# Mutating a minibinder against a PTS EIIA type-1 domain protein

The target is a PTS EIIA type-1 domain-containing protein from Lactobacillaceae.

Target sequence: MKLVVGPFHRSTTPSMLTAMQRVDICLDLIGQTGPAGLTASTATLGLNLTYLLGNNVIVTNDAQTITIIIDEQSRPLTLTGCLIQDTLHNALYPQQPHYLLAINRQLITSGDELIALIDTQLA

Starting binder: MKEELRELLKELKEALEEIEDDDSLSDKEKEREQNFSIMLFLGSEAFVNLMKNISDEQKKEVIKSLMKVVKEFRGGKFFYKLFDRMIN

Modelled complex:
Amino acid sequence: MKLVVGPFHRSTTPSMLTAMQRVDICLDLIGQTGPAGLTASTATLGLNLTYLLGNNVIVTNDAQTITIIIDEQSRPLTLTGCLIQDTLHNALYPQQPHYLLAINRQLITSGDELIALIDTQLA
Amino acid sequence: MKEELRELLKELKEALEEIEDDDSLSDKEKEREQNFSIMLFLGSEAFVNLMKNISDEQKKEVIKSLMKVVKEFRGGKFFYKLFDRMIN
């Protein structure tokens, strides 16, 4: 099973993001090969989620808990994880803030790793 | 700063050692849990506050000190490489 990327209809307006740090999930489904990180911005959260995670992606961010719901071909997948600031990166590069993502206590270091985890969960 | 950092790193190291010493965990589970514990440490309120109140030179000193701790553990390998790229 591979992740299907399609338009994300969930709004990422300020009202959806005002309580939490902004989240920016990796832009490339074949994965970023660099350090793990999510670049947060209000403007790119919805687009990045649409690109990376596919149609009908619902992201809730309550405190440091993130839930990602992927509805692919009548087989919904729910991923629950932990999202925190990458404090060292952000202290050195405050104009490009990053976040760290773990799903089921496993740190996600690239888009490829997220896809592999999703494939394992659907198998 | 130095005293606060030393105390935080001691707490991190103790948490990682507790995982290493847990015989109920497989080698893969120890790696995962140590990796996750370092992630949580980086987002902890105490560490975030420390990093807000120090100079750019001190930030690099913190990174180097953190590298020395995480390199001792199987679950710190990813973060060691990450931190090394931040200062080089």

All structures and binding effects here are computed, with nothing measured.

## Step 1: isoleucine, aspartate and serine in place of Leu42, Gly43 and Met86

The binder's Leu42 packs against target Leu88 and makes a backbone hydrogen bond to Thr87. Its Gly43 grazes target Ile84, Gln85 and Thr87, and its Met86 rests on target Leu88, His89 and Leu92.

With all three installed, the binder is predicted to be inferior to the parent, here the starting design. No reliable pose emerges, and the blame can't be divided.

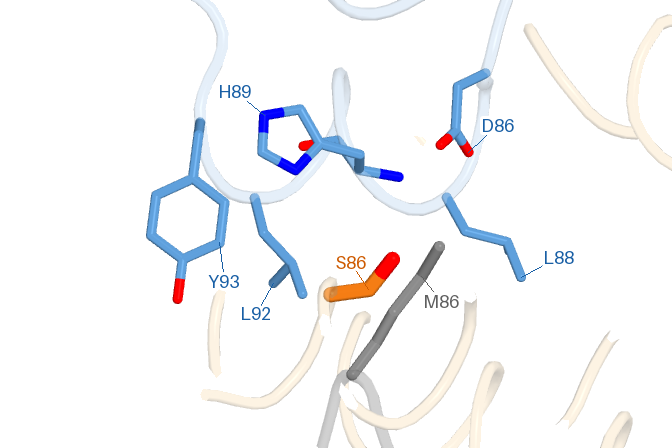
Serine in place of Met86 near target Leu88, His89 and Leu92, with the old side chain gray, the new one orange and the target blue. Dashes in these pictures mark polar contacts in a single prediction; the text follows the consensus of the predictions, so the two can differ.

## Step 2: aspartate in place of Gly43

Binder Gly43, in helix 2, only brushes the target. Aspartate here disfavors binding in the model, leaving the binder's position uncertain. Perhaps this parent can't accommodate a charged side chain there.

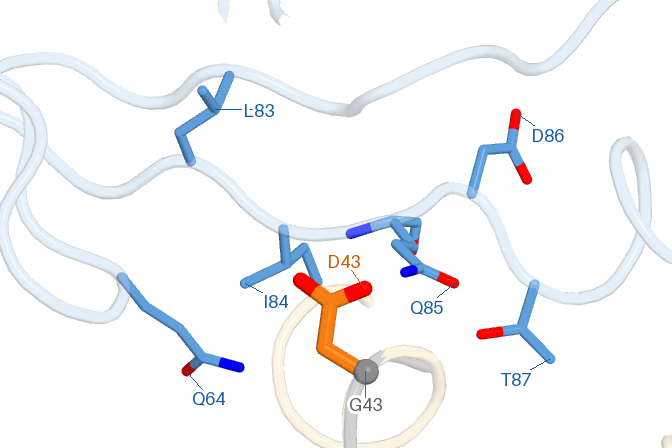
Aspartate in place of Gly43, overlaid on the parent's pose near target Ile84, Gln85 and Thr87.

## Step 3: histidine in place of Arg32

Binder Arg32 lies against target Arg105. The histidine variant is expected to bind less tightly than the parent and has no dependable pose. The shorter ring may lack arginine's reach.

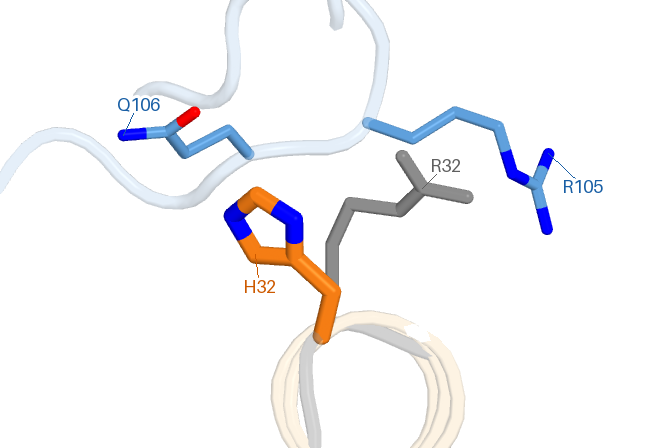
Histidine in place of Arg32, overlaid on the parent's pose near target Arg105 and Gln106.

## Step 4: leucine in place of Ile87

Binder Ile87, in helix 5, has no lasting target contact. Computationally, the leucine variant binds comparably to the parent, which stays. Leucine makes no lasting contact either, so the conservative swap probably goes unnoticed.

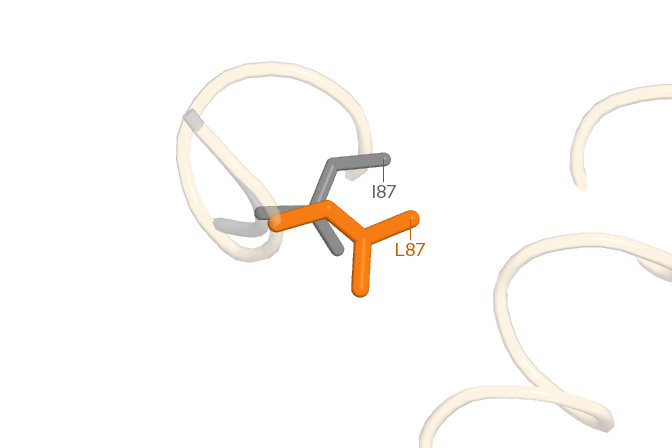
Leucine in place of Ile87, with no target residue close enough to draw.

## Step 5: arginine in place of Glu33

Binder Glu33 forms a salt bridge with target Arg105. With arginine installed, the prediction is an inferior binder with no trustworthy pose. The likely reason is that two positive charges now face each other.

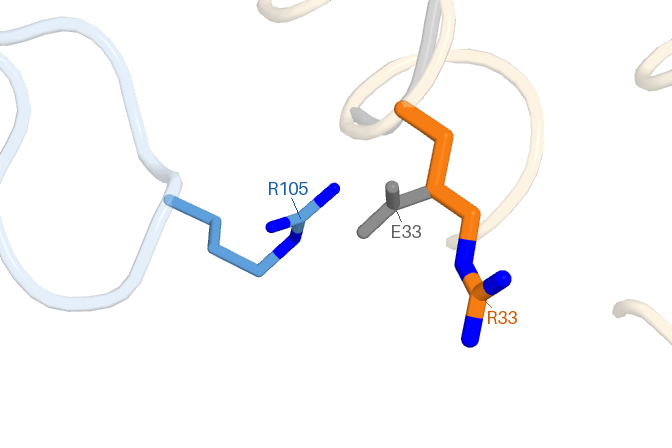
Arginine in place of Glu33, overlaid on the parent's pose beside target Arg105.

## Step 6: isoleucine, aspartate and leucine in place of Leu42, Gly43 and Ile87

Binder Leu42 holds target Thr87 and Leu88, with Gly43 lightly touching nearby and Ile87 off the interface. The combination disfavors predicted binding and gives no clear pose. Asp43 alone already does that, so we learn little about Ile42.

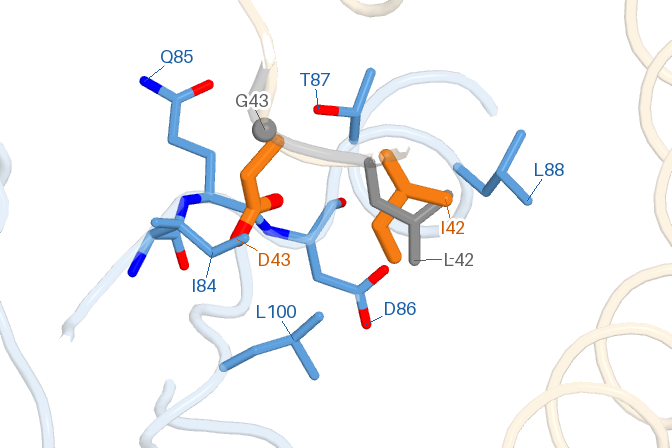
Isoleucine and aspartate in place of Leu42 and Gly43, overlaid on the parent's pose near target Ile84 through Leu88.

## Step 7: isoleucine, aspartate and phenylalanine in place of Leu42, Gly43 and Leu50

The same pair beside target Thr87 changes, along with binder Leu50, a helix 3 residue without persistent target contact. This variant is expected to bind less tightly than the parent. Again the pose is unresolved, and Asp43 could mask whatever Phe50 does.

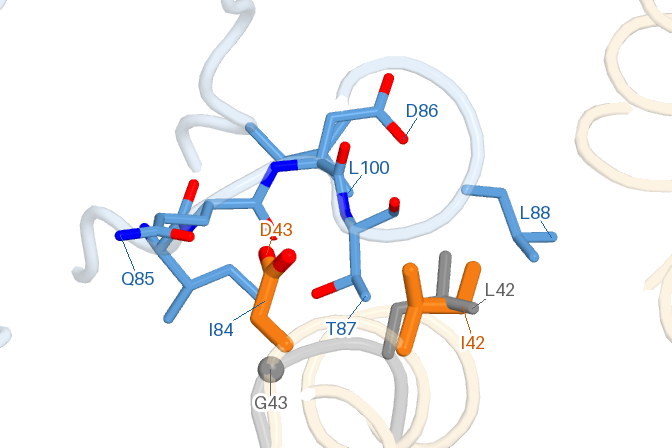
Isoleucine and aspartate in place of Leu42 and Gly43, laid onto the parent's pose near target Gln85, Thr87 and Leu88.

## Step 8: aspartate, glutamate and glutamate in place of Asn35, Leu40 and Val70

Binder Asn35 packs against target Leu107, and Leu40 skims target Cys82 and Ile84. Binder Val70, in helix 4, makes no regular target contact.

Computationally, the triple mutant binds far more favorably, and it becomes the parent.

None of the new acids touches the target consistently. Elsewhere, binder Lys81 now packs against target Leu107 and hydrogen-bonds to its backbone, and binder Phe79 reaches target Leu88. Binder Met39, Met51 and Ile63 lose target Leu101, Leu88 and Leu92, respectively. The gain looks indirect, perhaps from reseated helices, and this step can't credit any one mutation.

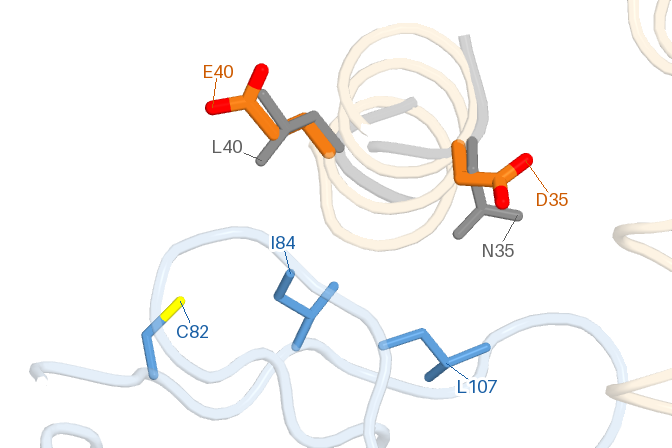
Aspartate and glutamate in place of Asn35 and Leu40, near target Cys82, Ile84 and Leu107.

## Step 9: valine in place of Leu42

Binder Leu42 starts out against target Thr87 and Leu88. With valine installed, the binder is predicted to be far inferior and has no credible pose. Valine is shorter and branches next to the backbone, which may spoil both the packing and the hydrogen bond geometry.

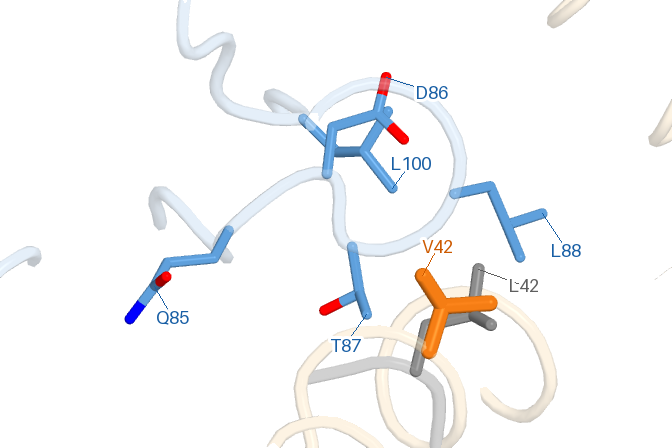
Valine in place of Leu42, near target Thr87, Leu88 and Leu100.

## Step 10: aspartate in place of Gly43

Binder Gly43 has only glancing contact with target Ile84, Gln85 and Thr87. In the current parent, aspartate strongly favors modelled binding, and it is carried forward.

Asp43 packs against target Ile84 and hydrogen-bonds to both the backbone and side chain of Gln85. Binder Met51, Leu66 and Phe78 pick up target Ala91, Leu88 and Leu107, respectively, while Met39 loses Leu100.

This same mutation hurts in step 2. Presumably the three acids from step 8 position the binder so that the carboxylate finds partners, since burying one without hydrogen bonds is costly.

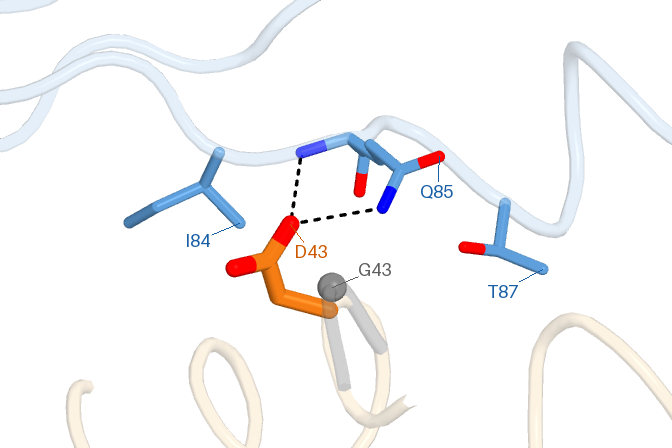
Aspartate in place of Gly43, beside target Ile84, Gln85 and Thr87.

## Step 11: asparagine in place of Asp35

Binder Asp35 has no stable target contact. The variant restoring asparagine is expected to bind far less tightly than the parent, with no reliable pose. Contacts don't explain this, though the negative charge may help at a distance.

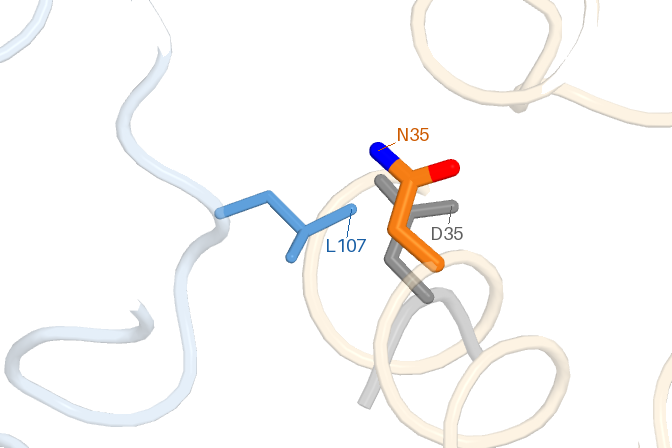
Asparagine in place of Asp35, near target Leu107.

## Step 12: leucine in place of Arg85

In this parent, binder Arg85 hydrogen-bonds to the backbone of target Tyr99 and leans on Thr109. Computationally, the leucine variant binds less favorably.

Leu85 packs against target Leu107 and Thr109, and binder Glu33 adds packing with target Arg105. However, the hydrogen bond is gone and binder Phe78 loses target Leu107. The new packing apparently doesn't repay those losses.

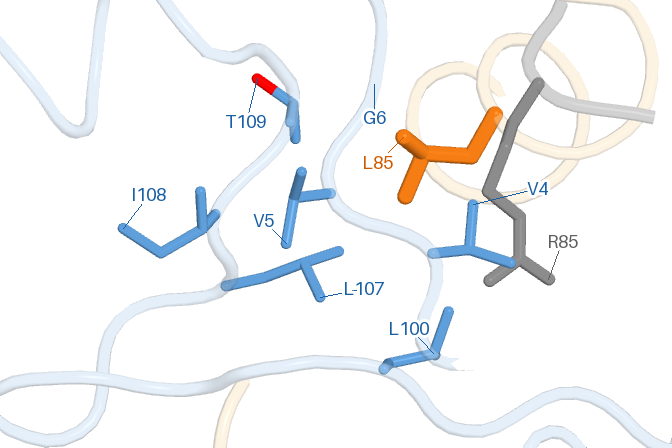
Leucine in place of Arg85, near target Leu100, Leu107 and Thr109.

## Step 13: leucine in place of Ile87

Binder Ile87 still sits off the interface. With leucine installed, the binder is predicted to be equivalent, so the parent stays. Leucine gains no contact, and the position seems indifferent to this swap in both backgrounds.

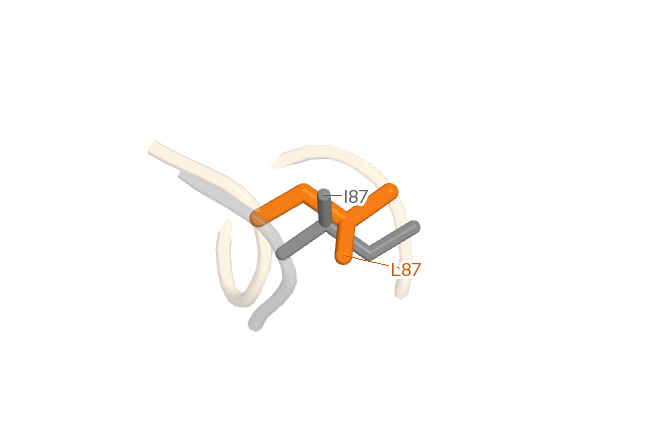
Leucine in place of Ile87, with no target residue in drawing range.

## Step 14: asparagine, isoleucine and lysine in place of Asp35, Leu42 and Leu82

Binder Asp35 lacks a regular target contact, Leu42 holds target Thr87 and Leu88, and Leu82 covers target Leu100. Together, the mutations strongly disfavor predicted binding.

The pose shifts. Ile42 packs against target Thr87 and Leu88 without the backbone hydrogen bond, Lys82 forms a salt bridge with target Asp86, and Asn35 stays clear. Binder Phe83 and Met86 gain target Leu88 and His89, but Phe79 loses Leu88 and Lys81 loses Leu107. Asn35 is very costly alone, so the other two can't be judged separately.

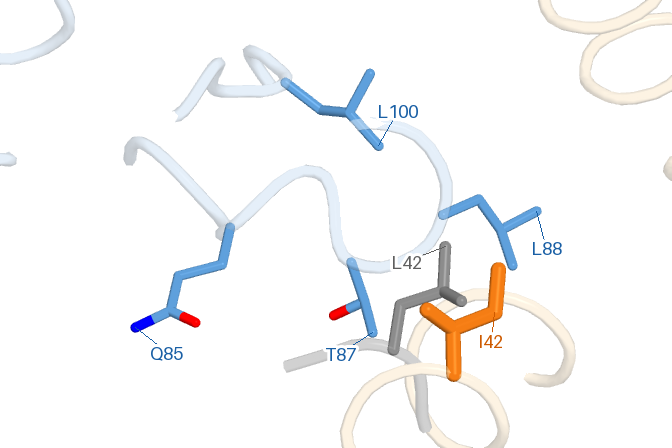
Isoleucine in place of Leu42, near target Thr87, Leu88 and Leu100.

## Step 15: valine in place of Glu70

Binder Glu70 makes no sustained target contact. The variant restoring valine is expected to bind far less tightly than the parent, and its pose is uncertain. The contacts offer no explanation, but glutamate might influence how the binder's own helices sit.

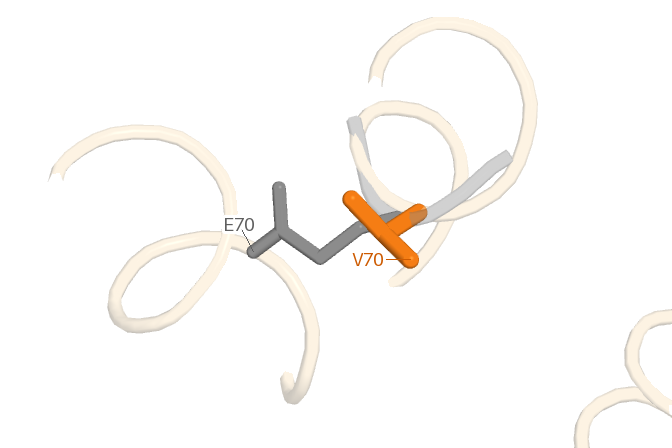
Valine in place of Glu70, overlaid on the parent's pose with no target residue close enough to draw.

## Step 16: valine in place of Met39

Binder Met39 nestles among target Ile84, Ala102 and Leu107. Computationally, the valine variant binds far less favorably and has no convincing pose. Valine is probably too short to span that hydrophobic patch.

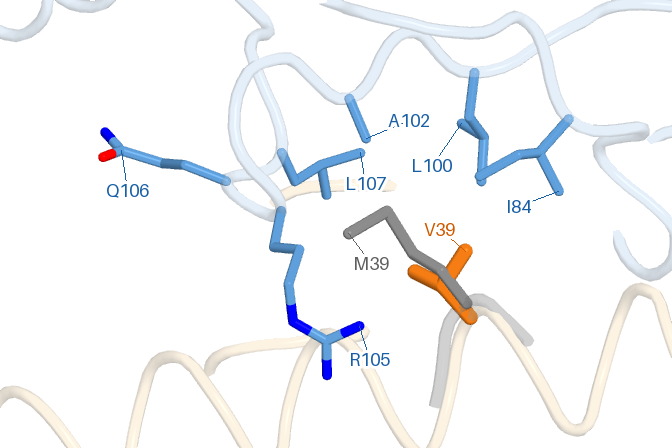
Valine in place of Met39, near target Ile84, Ala102 and Leu107.

## The final design and what the target wants

The best design comes from step 10 and carries Asp35, Glu40, Asp43 and Glu70. It is predicted to bind far better than the start, with a confidently modelled interface.

Final binder: MKEELRELLKELKEALEEIEDDDSLSDKEKEREQDFSIMEFLDSEAFVNLMKNISDEQKKEVIKSLMKVEKEFRGGKFFYKLFDRMIN

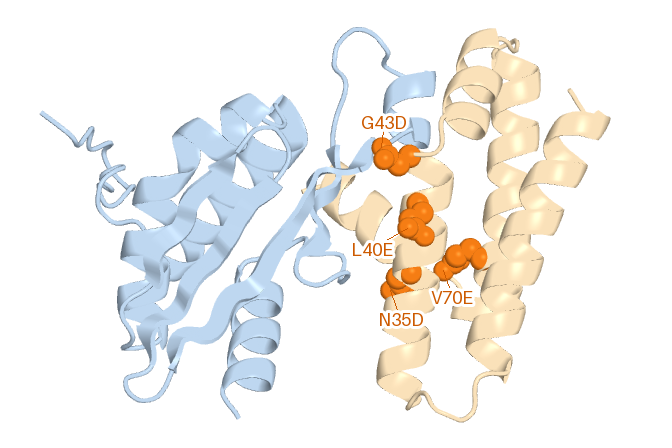
The final complex, with the target pale blue, the binder pale orange and the side chains that differ from the start as orange spheres.

The predictions favor hydrophobic cover on two target patches. Binder Phe36, Met39 and Phe78 share the one around Ile84, Ala102 and Leu107. Binder Leu42, Phe47, Val48, Met51, Ile63, Leu66 and Phe79 surround the one at Thr87 and Leu88. Only Met39 and Leu42 among these are tested alone, and both are preferred over valine.

Around those patches, the target appears to want well-placed polar partners. On the binder, that means Arg32 and the acidic Glu33 at target Arg105, Asp43 at target Gln85, and Arg85 at the target's Tyr99 backbone. Binder Lys59 and Lys81 also bond to the backbones of target Ala91 and Leu107, and Lys81 pairs with target Glu113, though neither lysine is tested.

The predictions also favor keeping binder Asp35 and Glu70 despite their lack of direct contacts, while Glu40's own contribution is unknown. They argue against shortening side chains at binder positions 32, 39 and 42, putting a positive charge at 33, trading the hydrogen bond at 85 for packing, or adding Asp43 without the acidic background in which it helps.